Client: The target is the transcriptional regulator MraZ from Anaerococcus: MFLGEFTHKLDSKNRIMIPSEFRNDLGEEFYITKGPENSLVIYTKDEFERQSLRLDELVNENKKNRAIKRLFFSSTIKTSFDKQGRVLLNKNLRDYAHIESEAMIIGNNLTIEIWDLDLWQEYINEVEVNLSDIMDD

The starting nanobody is: QVQLVESGGGLVQVGGSLRLSCVVSGSDFSESVIGWYRQAPGKRREMVADINSSDEIIYAGSVKGRFTISRDNAKKTSYLQMNNVKPEDTGVYYCRLSNGDRYWGQGTQVTVSS

Predicted complex (target, then binder):
Amino acid sequence: MFLGEFTHKLDSKNRIMIPSEFRNDLGEEFYITKGPENSLVIYTKDEFERQSLRLDELVNENKKNRAIKRLFFSSTIKTSFDKQGRVLLNKNLRDYAHIESEAMIIGNNLTIEIWDLDLWQEYINEVEVNLSDIMDD
Amino acid sequence: QVQLVESGGGLVQVGGSLRLSCVVSGSDFSESVIGWYRQAPGKRREMVADINSSDEIIYAGSVKGRFTISRDNAKKTSYLQMNNVKPEDTGVYYCRLSNGDRYWGQGTQVTVSS
Repeated sequence: MFLGEFTHKLDSKNRIMIPSEFRNDLGEEFYITKGPENSLVIYTKDEFERQSLRLDELVNENKKNRAIKRLFFSSTIKTSFDKQGRVLLNKNLRDYAHIESEAMIIGNNLTIEIWDLDLWQEYINEVEVNLSDIMDD
Repeated sequence: QVQLVESGGGLVQVGGSLRLSCVVSGSDFSESVIGWYRQAPGKRREMVADINSSDEIIYAGSVKGRFTISRDNAKKTSYLQMNNVKPEDTGVYYCRLSNGDRYWGQGTQVTVSS
């Protein structure tokens, strides 16, 4: 279970600290991919396998399903954190997420997300303003 | 000594157009992310548009289709073209540069009159 918000800065070698609160549950090897709203998503090995199985159940003849599967698998990197708990964000991931300085790292229960700090603040401010509409069924 | 200087603000009538400029010095502009933000009185500063070093663009929903962000790496300048402006576009517009650190300009006032 990943919970909370943490701010960390990208260093000069394009590495970002993973909060110590997340490291034990994340494990030594994990997966990063492009997420919605120009975010990045970190999957544990187990959660990545569950997502992979779910995506494999999608019907390939569906244009939307093919696009989802292609984006998910083609944008995924397998990685690990260094001795100081940092992970390298390559240029493809940084370009997609517009991260070149401070990032917001959030827990989303089974996943971790990485956002540019200012884009996260814009996103969450809009969500808070429209909360009743978002929760309307 | 990174400096961001916004210009081009002023008074514009509803439905009109205005072009803002942000000139950057003292930083590697070509590898940066450039953003435009705005703040109306009594409100939080909000993102308007963002452009990365590969010219990939994000727009706030409220300005999509009306505003255009661009960058000119040779002039170290970002532009925000504001078309079909509305009263809610009134505010101080700030340029943001993200390149290892975050830098903000002093802002330029845009006032949309009815």

Consultant: Every structure and effect here is predicted, and none rests on a binding measurement.

Client: Numbering each chain sequentially, what does Ile51Asn/Asn52Ala do in the first round?

Consultant: It is predicted to bind far worse. In the binder's CDR2, Ile51 only grazes the target's His98, while Asn52 packs against that histidine and hydrogen-bonds to the backbone of target Asp95. Alanine cannot make that bond, a plausible cost, but the variant has no reliable pose and either mutation could be responsible.

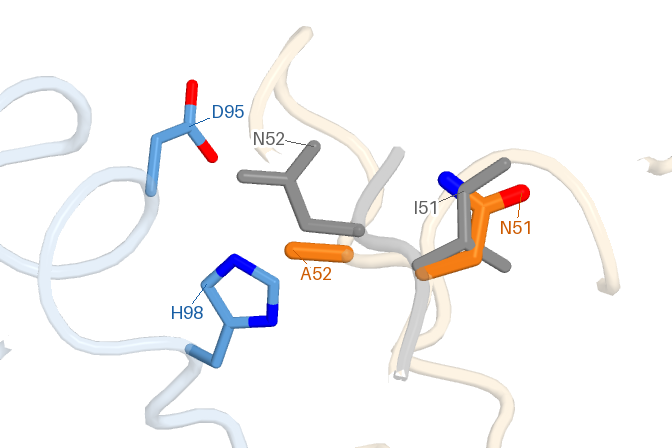
Ile51Asn/Asn52Ala overlaid on the earlier pose near target Asp95 and His98, with old side chains gray, new ones orange and target residues blue. Dashes in these pictures mark polar contacts in a single prediction; a bond that most other predictions lack is treated as absent in the text.

Client: And Ile58Asn?

Consultant: This too is predicted to bind far worse. Ile58, in CDR2, rests against the target's Asn38 and His98. No dependable pose emerges with asparagine, which suggests this spot needs nonpolar packing that a polar amide cannot supply.

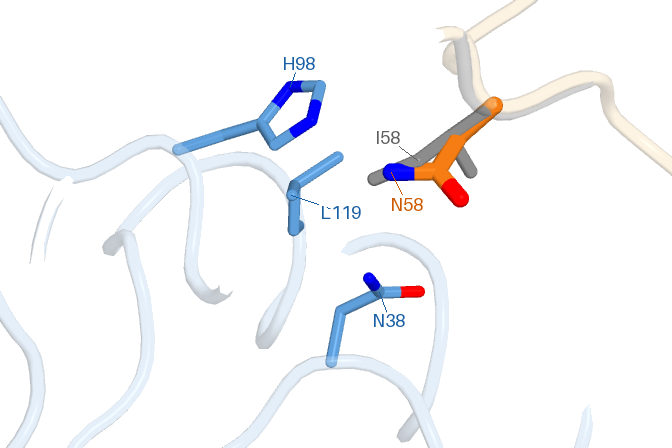
Ile58Asn overlaid on the earlier pose, with target Asn38, His98 and Leu119.

Client: What about Asp50Thr/Ile51Met?

Consultant: Predicted binding is much worse, and the placement is uncertain. Asp50 in CDR2 hydrogen-bonds to target His98, and the shorter, uncharged threonine may be a poor substitute. This round cannot separate that from the methionine's effect.

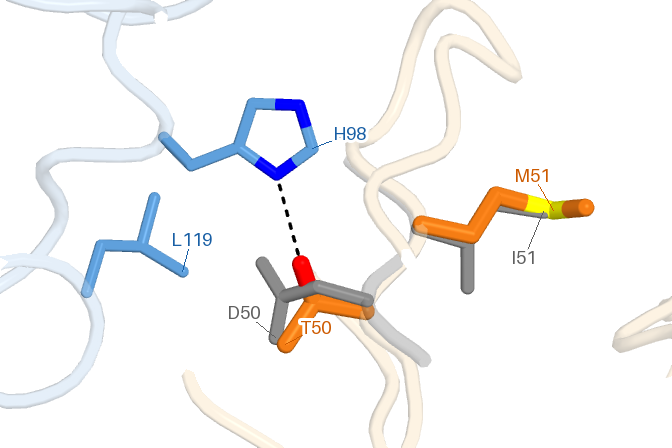
Asp50Thr/Ile51Met beside target His98 and Leu119.

Client: How does Arg96Ser/Ser98Pro/Asp101Tyr fare?

Consultant: It is predicted to bind worse. In CDR3, Arg96 forms salt bridges with target Asp116 and Asp118, Asp101 pairs with target Lys9, and Ser98 makes only glancing contact. The mutations remove both charges, and proline may distort the loop, though without a trustworthy pose the cause stays open.

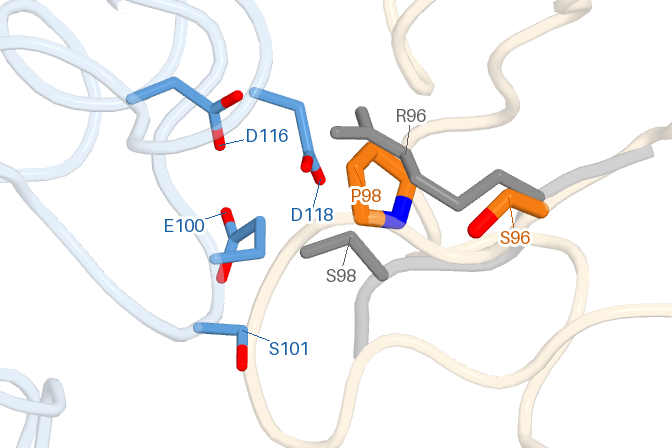
Arg96Ser and Ser98Pro overlaid on the earlier pose, with target Glu100, Ser101, Asp116 and Asp118.

Client: What happens with Gly100Lys?

Consultant: It is predicted to bind better and becomes the running best. The CDR3 glycine offers only backbone hydrogen bonds, to the target's Glu100 and Ser101. Lysine keeps them, packs against target Asp11 and Ser12, hydrogen-bonds to Asn14 and forms a salt bridge with Glu100. A long, positive side chain seems to suit this acidic, polar patch.

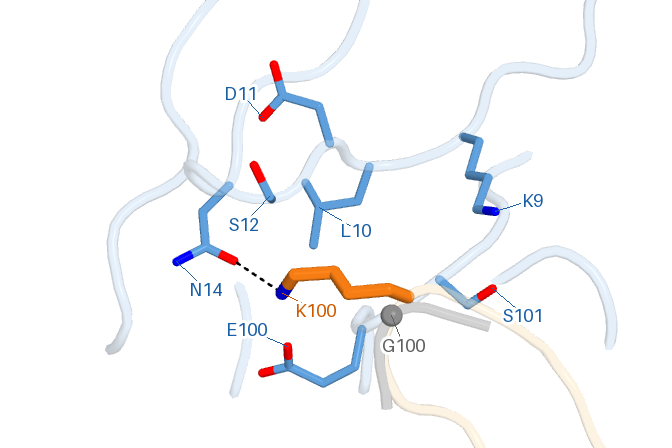
Gly100Lys among target Asp11, Ser12, Asn14, Glu100 and Ser101.

Client: What does Asn52Ile/Ser98Tyr do on that background?

Consultant: The prediction is far worse binding, with no settled pose. Isoleucine cannot reproduce Asn52's hydrogen bond to the target's Asp95 backbone, and tyrosine may crowd the space around the small Ser98. Either could account for it.

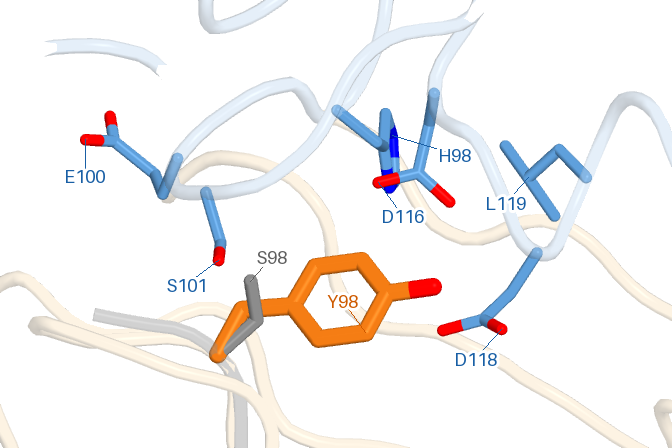
Ser98Tyr overlaid on the earlier pose, with target His98, Glu100, Ser101, Asp116 and Asp118.

Client: And Glu31Lys/Glu56His/Arg102His?

Consultant: That combination is predicted to bind much worse than the running best. Glu31 in CDR1 and Glu56 in CDR2 only skim the target, whereas Arg102 in CDR3 forms salt bridges with target Glu102 and Asp118. Histidine is shorter and mostly neutral, so losing those bridges is the likeliest explanation, though the pose is unreliable and no mutation is isolated.

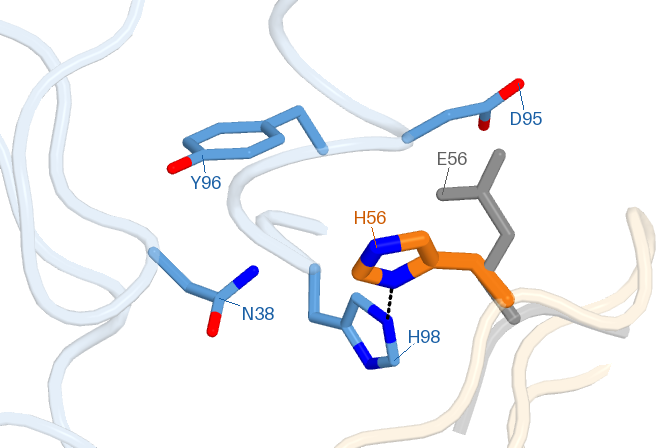
Glu56His near target Asn38, Asp95, Tyr96 and His98.

Client: What about Ile34Val?

Consultant: Predicted binding is about the same, so the running best stands. Neither side chain at this CDR1 position keeps steady contact with the target. The binder's Lys100 loses its packing on target Asp11 and its salt bridge to Glu100, with no evident cost.

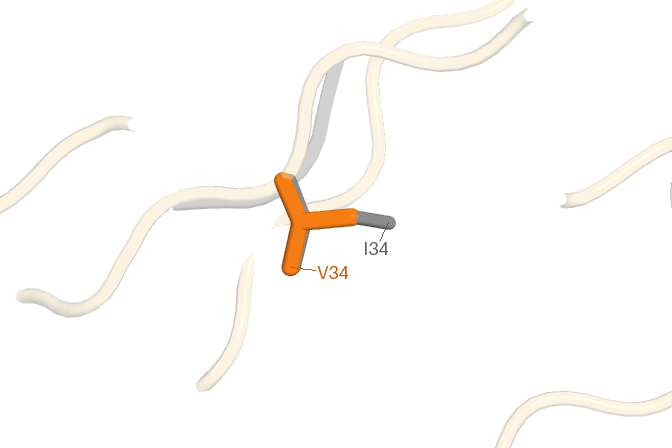
Ile34Val, with no target residue close enough to draw.

Client: How about Ser54Asn/Ile58Trp?

Consultant: The pair is predicted to bind far worse and cannot be placed with confidence. Ser54 in CDR2 hydrogen-bonds to target Asp95, and asparagine could upset that geometry. Tryptophan may also be too bulky for Ile58's place against target Asn38 and His98, so being hydrophobic may not be enough there.

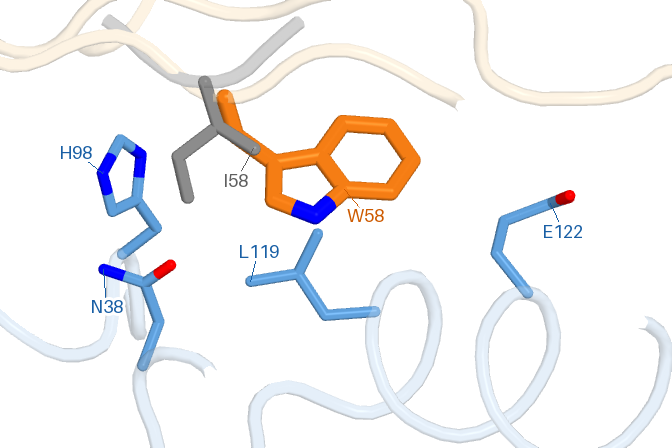
Ile58Trp with target Asn38, His98, Leu119 and Glu122.

Client: What comes of Arg96Lys/Asp101Gly?

Consultant: This design is predicted to bind better, and both mutations are carried forward. Lys96 keeps the packing and salt bridge with target Asp118 but not the bridge to Asp116, and Gly101 gives up the pairing with target Lys9. In the framework, Arg44 gains a salt bridge to target Glu122 while Met47 leaves Leu119. The binder's Lys100 also loses its backbone bond to target Ser101. The contacts do not clearly explain the gain, although shedding a negative charge near an acidic surface may help.

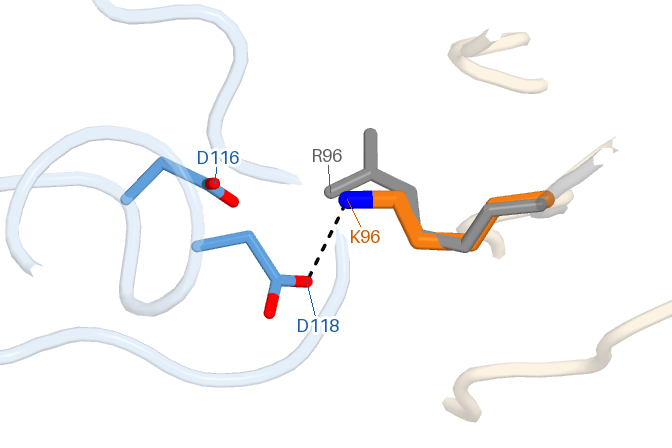
Arg96Lys beside target Asp116 and Asp118.

Client: And Asn52His/Ser98Arg?

Consultant: Far worse binding is predicted. His52 packs against target Asp95, His98 and Glu100 and hydrogen-bonds to Glu100, while Arg98 forms salt bridges with target Asp116 and Asp118. However, CDR2 loses its hydrogen bonds from position 52 to the Asp95 backbone, from Ser53 to target Lys91 and from Ser54 to Asp95. Lys96 also stops packing on Asp118. The new contacts apparently fail to make up for the old network.

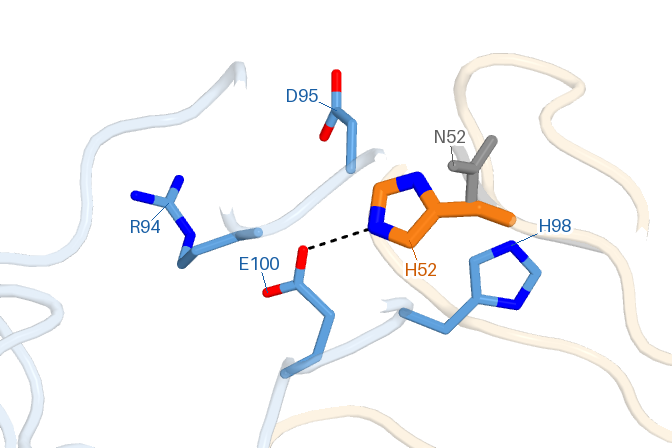
Asn52His with target Arg94, Asp95, His98 and Glu100.

Client: What does Ile34Val/Glu56Gln/Ser98Ala give?

Consultant: A new running best, predicted to bind better. Val34 still has no steady contact, and Gln56, like the glutamate, only brushes target Asp95, Tyr96 and His98. Ala98 now packs against target Glu100, Met47 returns to target Leu119, and Lys96 gains a bridge to Asp116. Since Ile34Val alone made little difference earlier, the benefit may come from the alanine's fit, the removal of a negative charge near Asp95, or both.

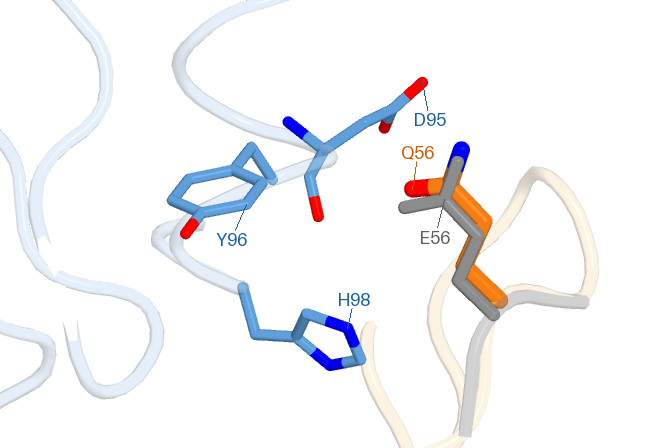
Glu56Gln near target Asp95, Tyr96 and His98.

Client: What about Ile51Met by itself?

Consultant: Predicted binding is essentially unchanged, and the mutation is not kept. Methionine grazes target His98 just as isoleucine does, and the binder's Gly101 picks up a backbone hydrogen bond to target Ser101. This tolerance points to Asp50Thr as the problem in the earlier pair, although the background differs.

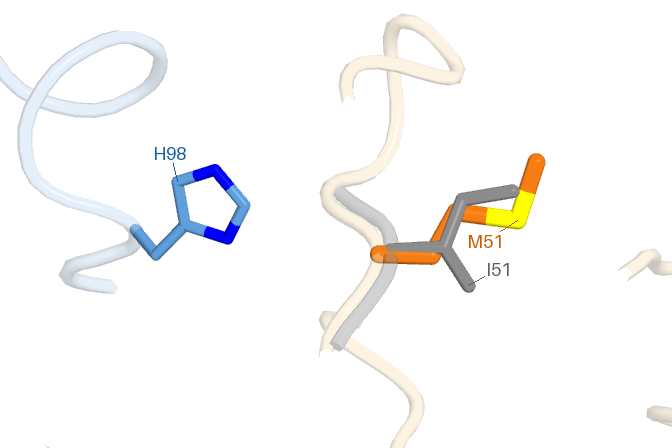
Ile51Met beside target His98.

Client: How does Gln56Asn/Lys100Ser do?

Consultant: It is predicted to bind far worse. Asn56 gains a backbone hydrogen bond with target His98, but Ser100 trades all the lysine's contacts with target Asp11, Ser12, Asn14 and Glu100 for a backbone bond with Lys9. Further away, framework Tyr37 and Met47 lose their packing on target Asp118 and Leu119, and Lys96 loses Asp116. Given the earlier gain from Gly100Lys, removing the lysine is the probable cause.

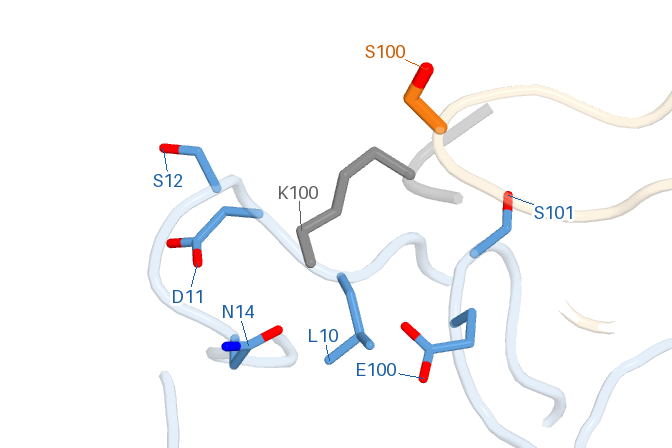
Lys100Ser among target Asp11, Ser12, Asn14, Glu100 and Ser101.

Client: And Ser53Ile/Ser54Gln?

Consultant: Here the prediction is much worse binding. The CDR2 serines hydrogen-bond to target Lys91 and Asp95, whereas Ile53 merely packs on target Glu100 and Gln54 on Asp95. Small hydroxyl groups appear to suit these charged helix residues better than extra bulk does.

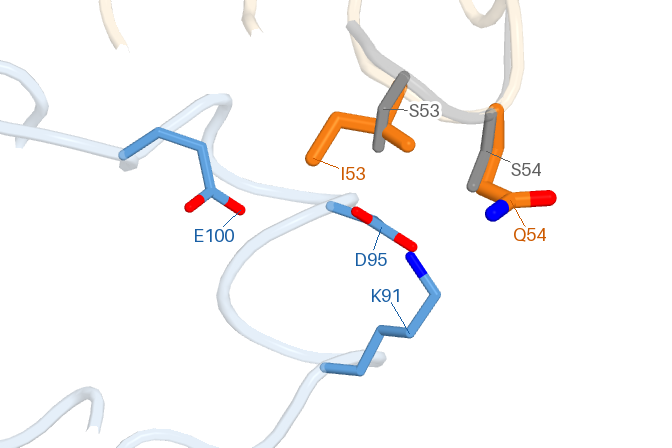
Ser53Ile/Ser54Gln with target Lys91, Asp95 and Glu100.

Client: Which design is best overall?

Consultant: The one carrying Ile34Val/Glu56Gln/Arg96Lys/Ser98Ala/Gly100Lys/Asp101Gly. It has a confidently modelled interface and is predicted to bind far better than the start.

Its sequence is: QVQLVESGGGLVQVGGSLRLSCVVSGSDFSESVVGWYRQAPGKRREMVADINSSDQIIYAGSVKGRFTISRDNAKKTSYLQMNNVKPEDTGVYYCKLANKGRYWGQGTQVTVSS

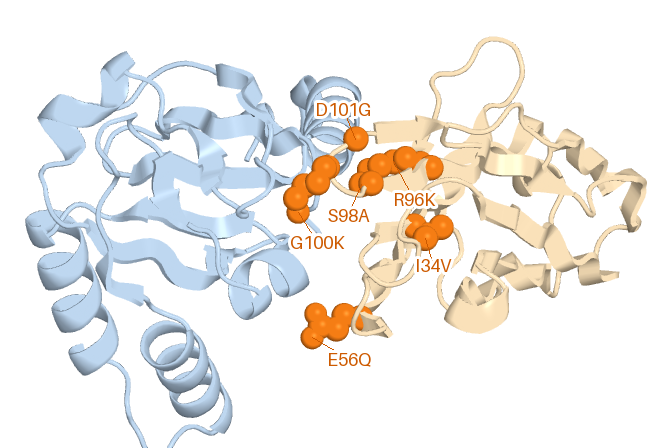
The final complex, with the target pale blue, the binder pale orange and side chains that differ from the start as orange spheres.

Client: What does this target want from a binder?

Consultant: The predictions favor a positively charged CDR3 facing the target's acidic residues. Lys100, the one gain traced to a single mutation, reaches target Asp11, Ser12, Asn14 and Glu100. Lys96 pairs with target Asp116 and Asp118, and Arg102 with Glu102 and Asp118. Small residues suit binder positions 98 and 101, and neutral glutamine suits 56, though these were only favorable in combinations.

In CDR2, they favor compact hydrogen-bonding side chains, Asn52, Ser53 and Ser54, against target Lys91 and Asp95, with nonpolar Ile58 on target Asn38 and His98. Asp50 is probably worth keeping. The binder's Val33 adds packing on target His98 and Glu100, Tyr37 on Asp118, and Met47 on Leu119 and Glu122.

They argue against removing CDR3's positive charges, putting a polar amide at 58, or adding bulk at 52 to 54, 58 or 98, although the evidence on bulk comes entirely from combined mutations. Even a new salt bridge is no predicted advantage when CDR2's hydrogen bonds go with the change.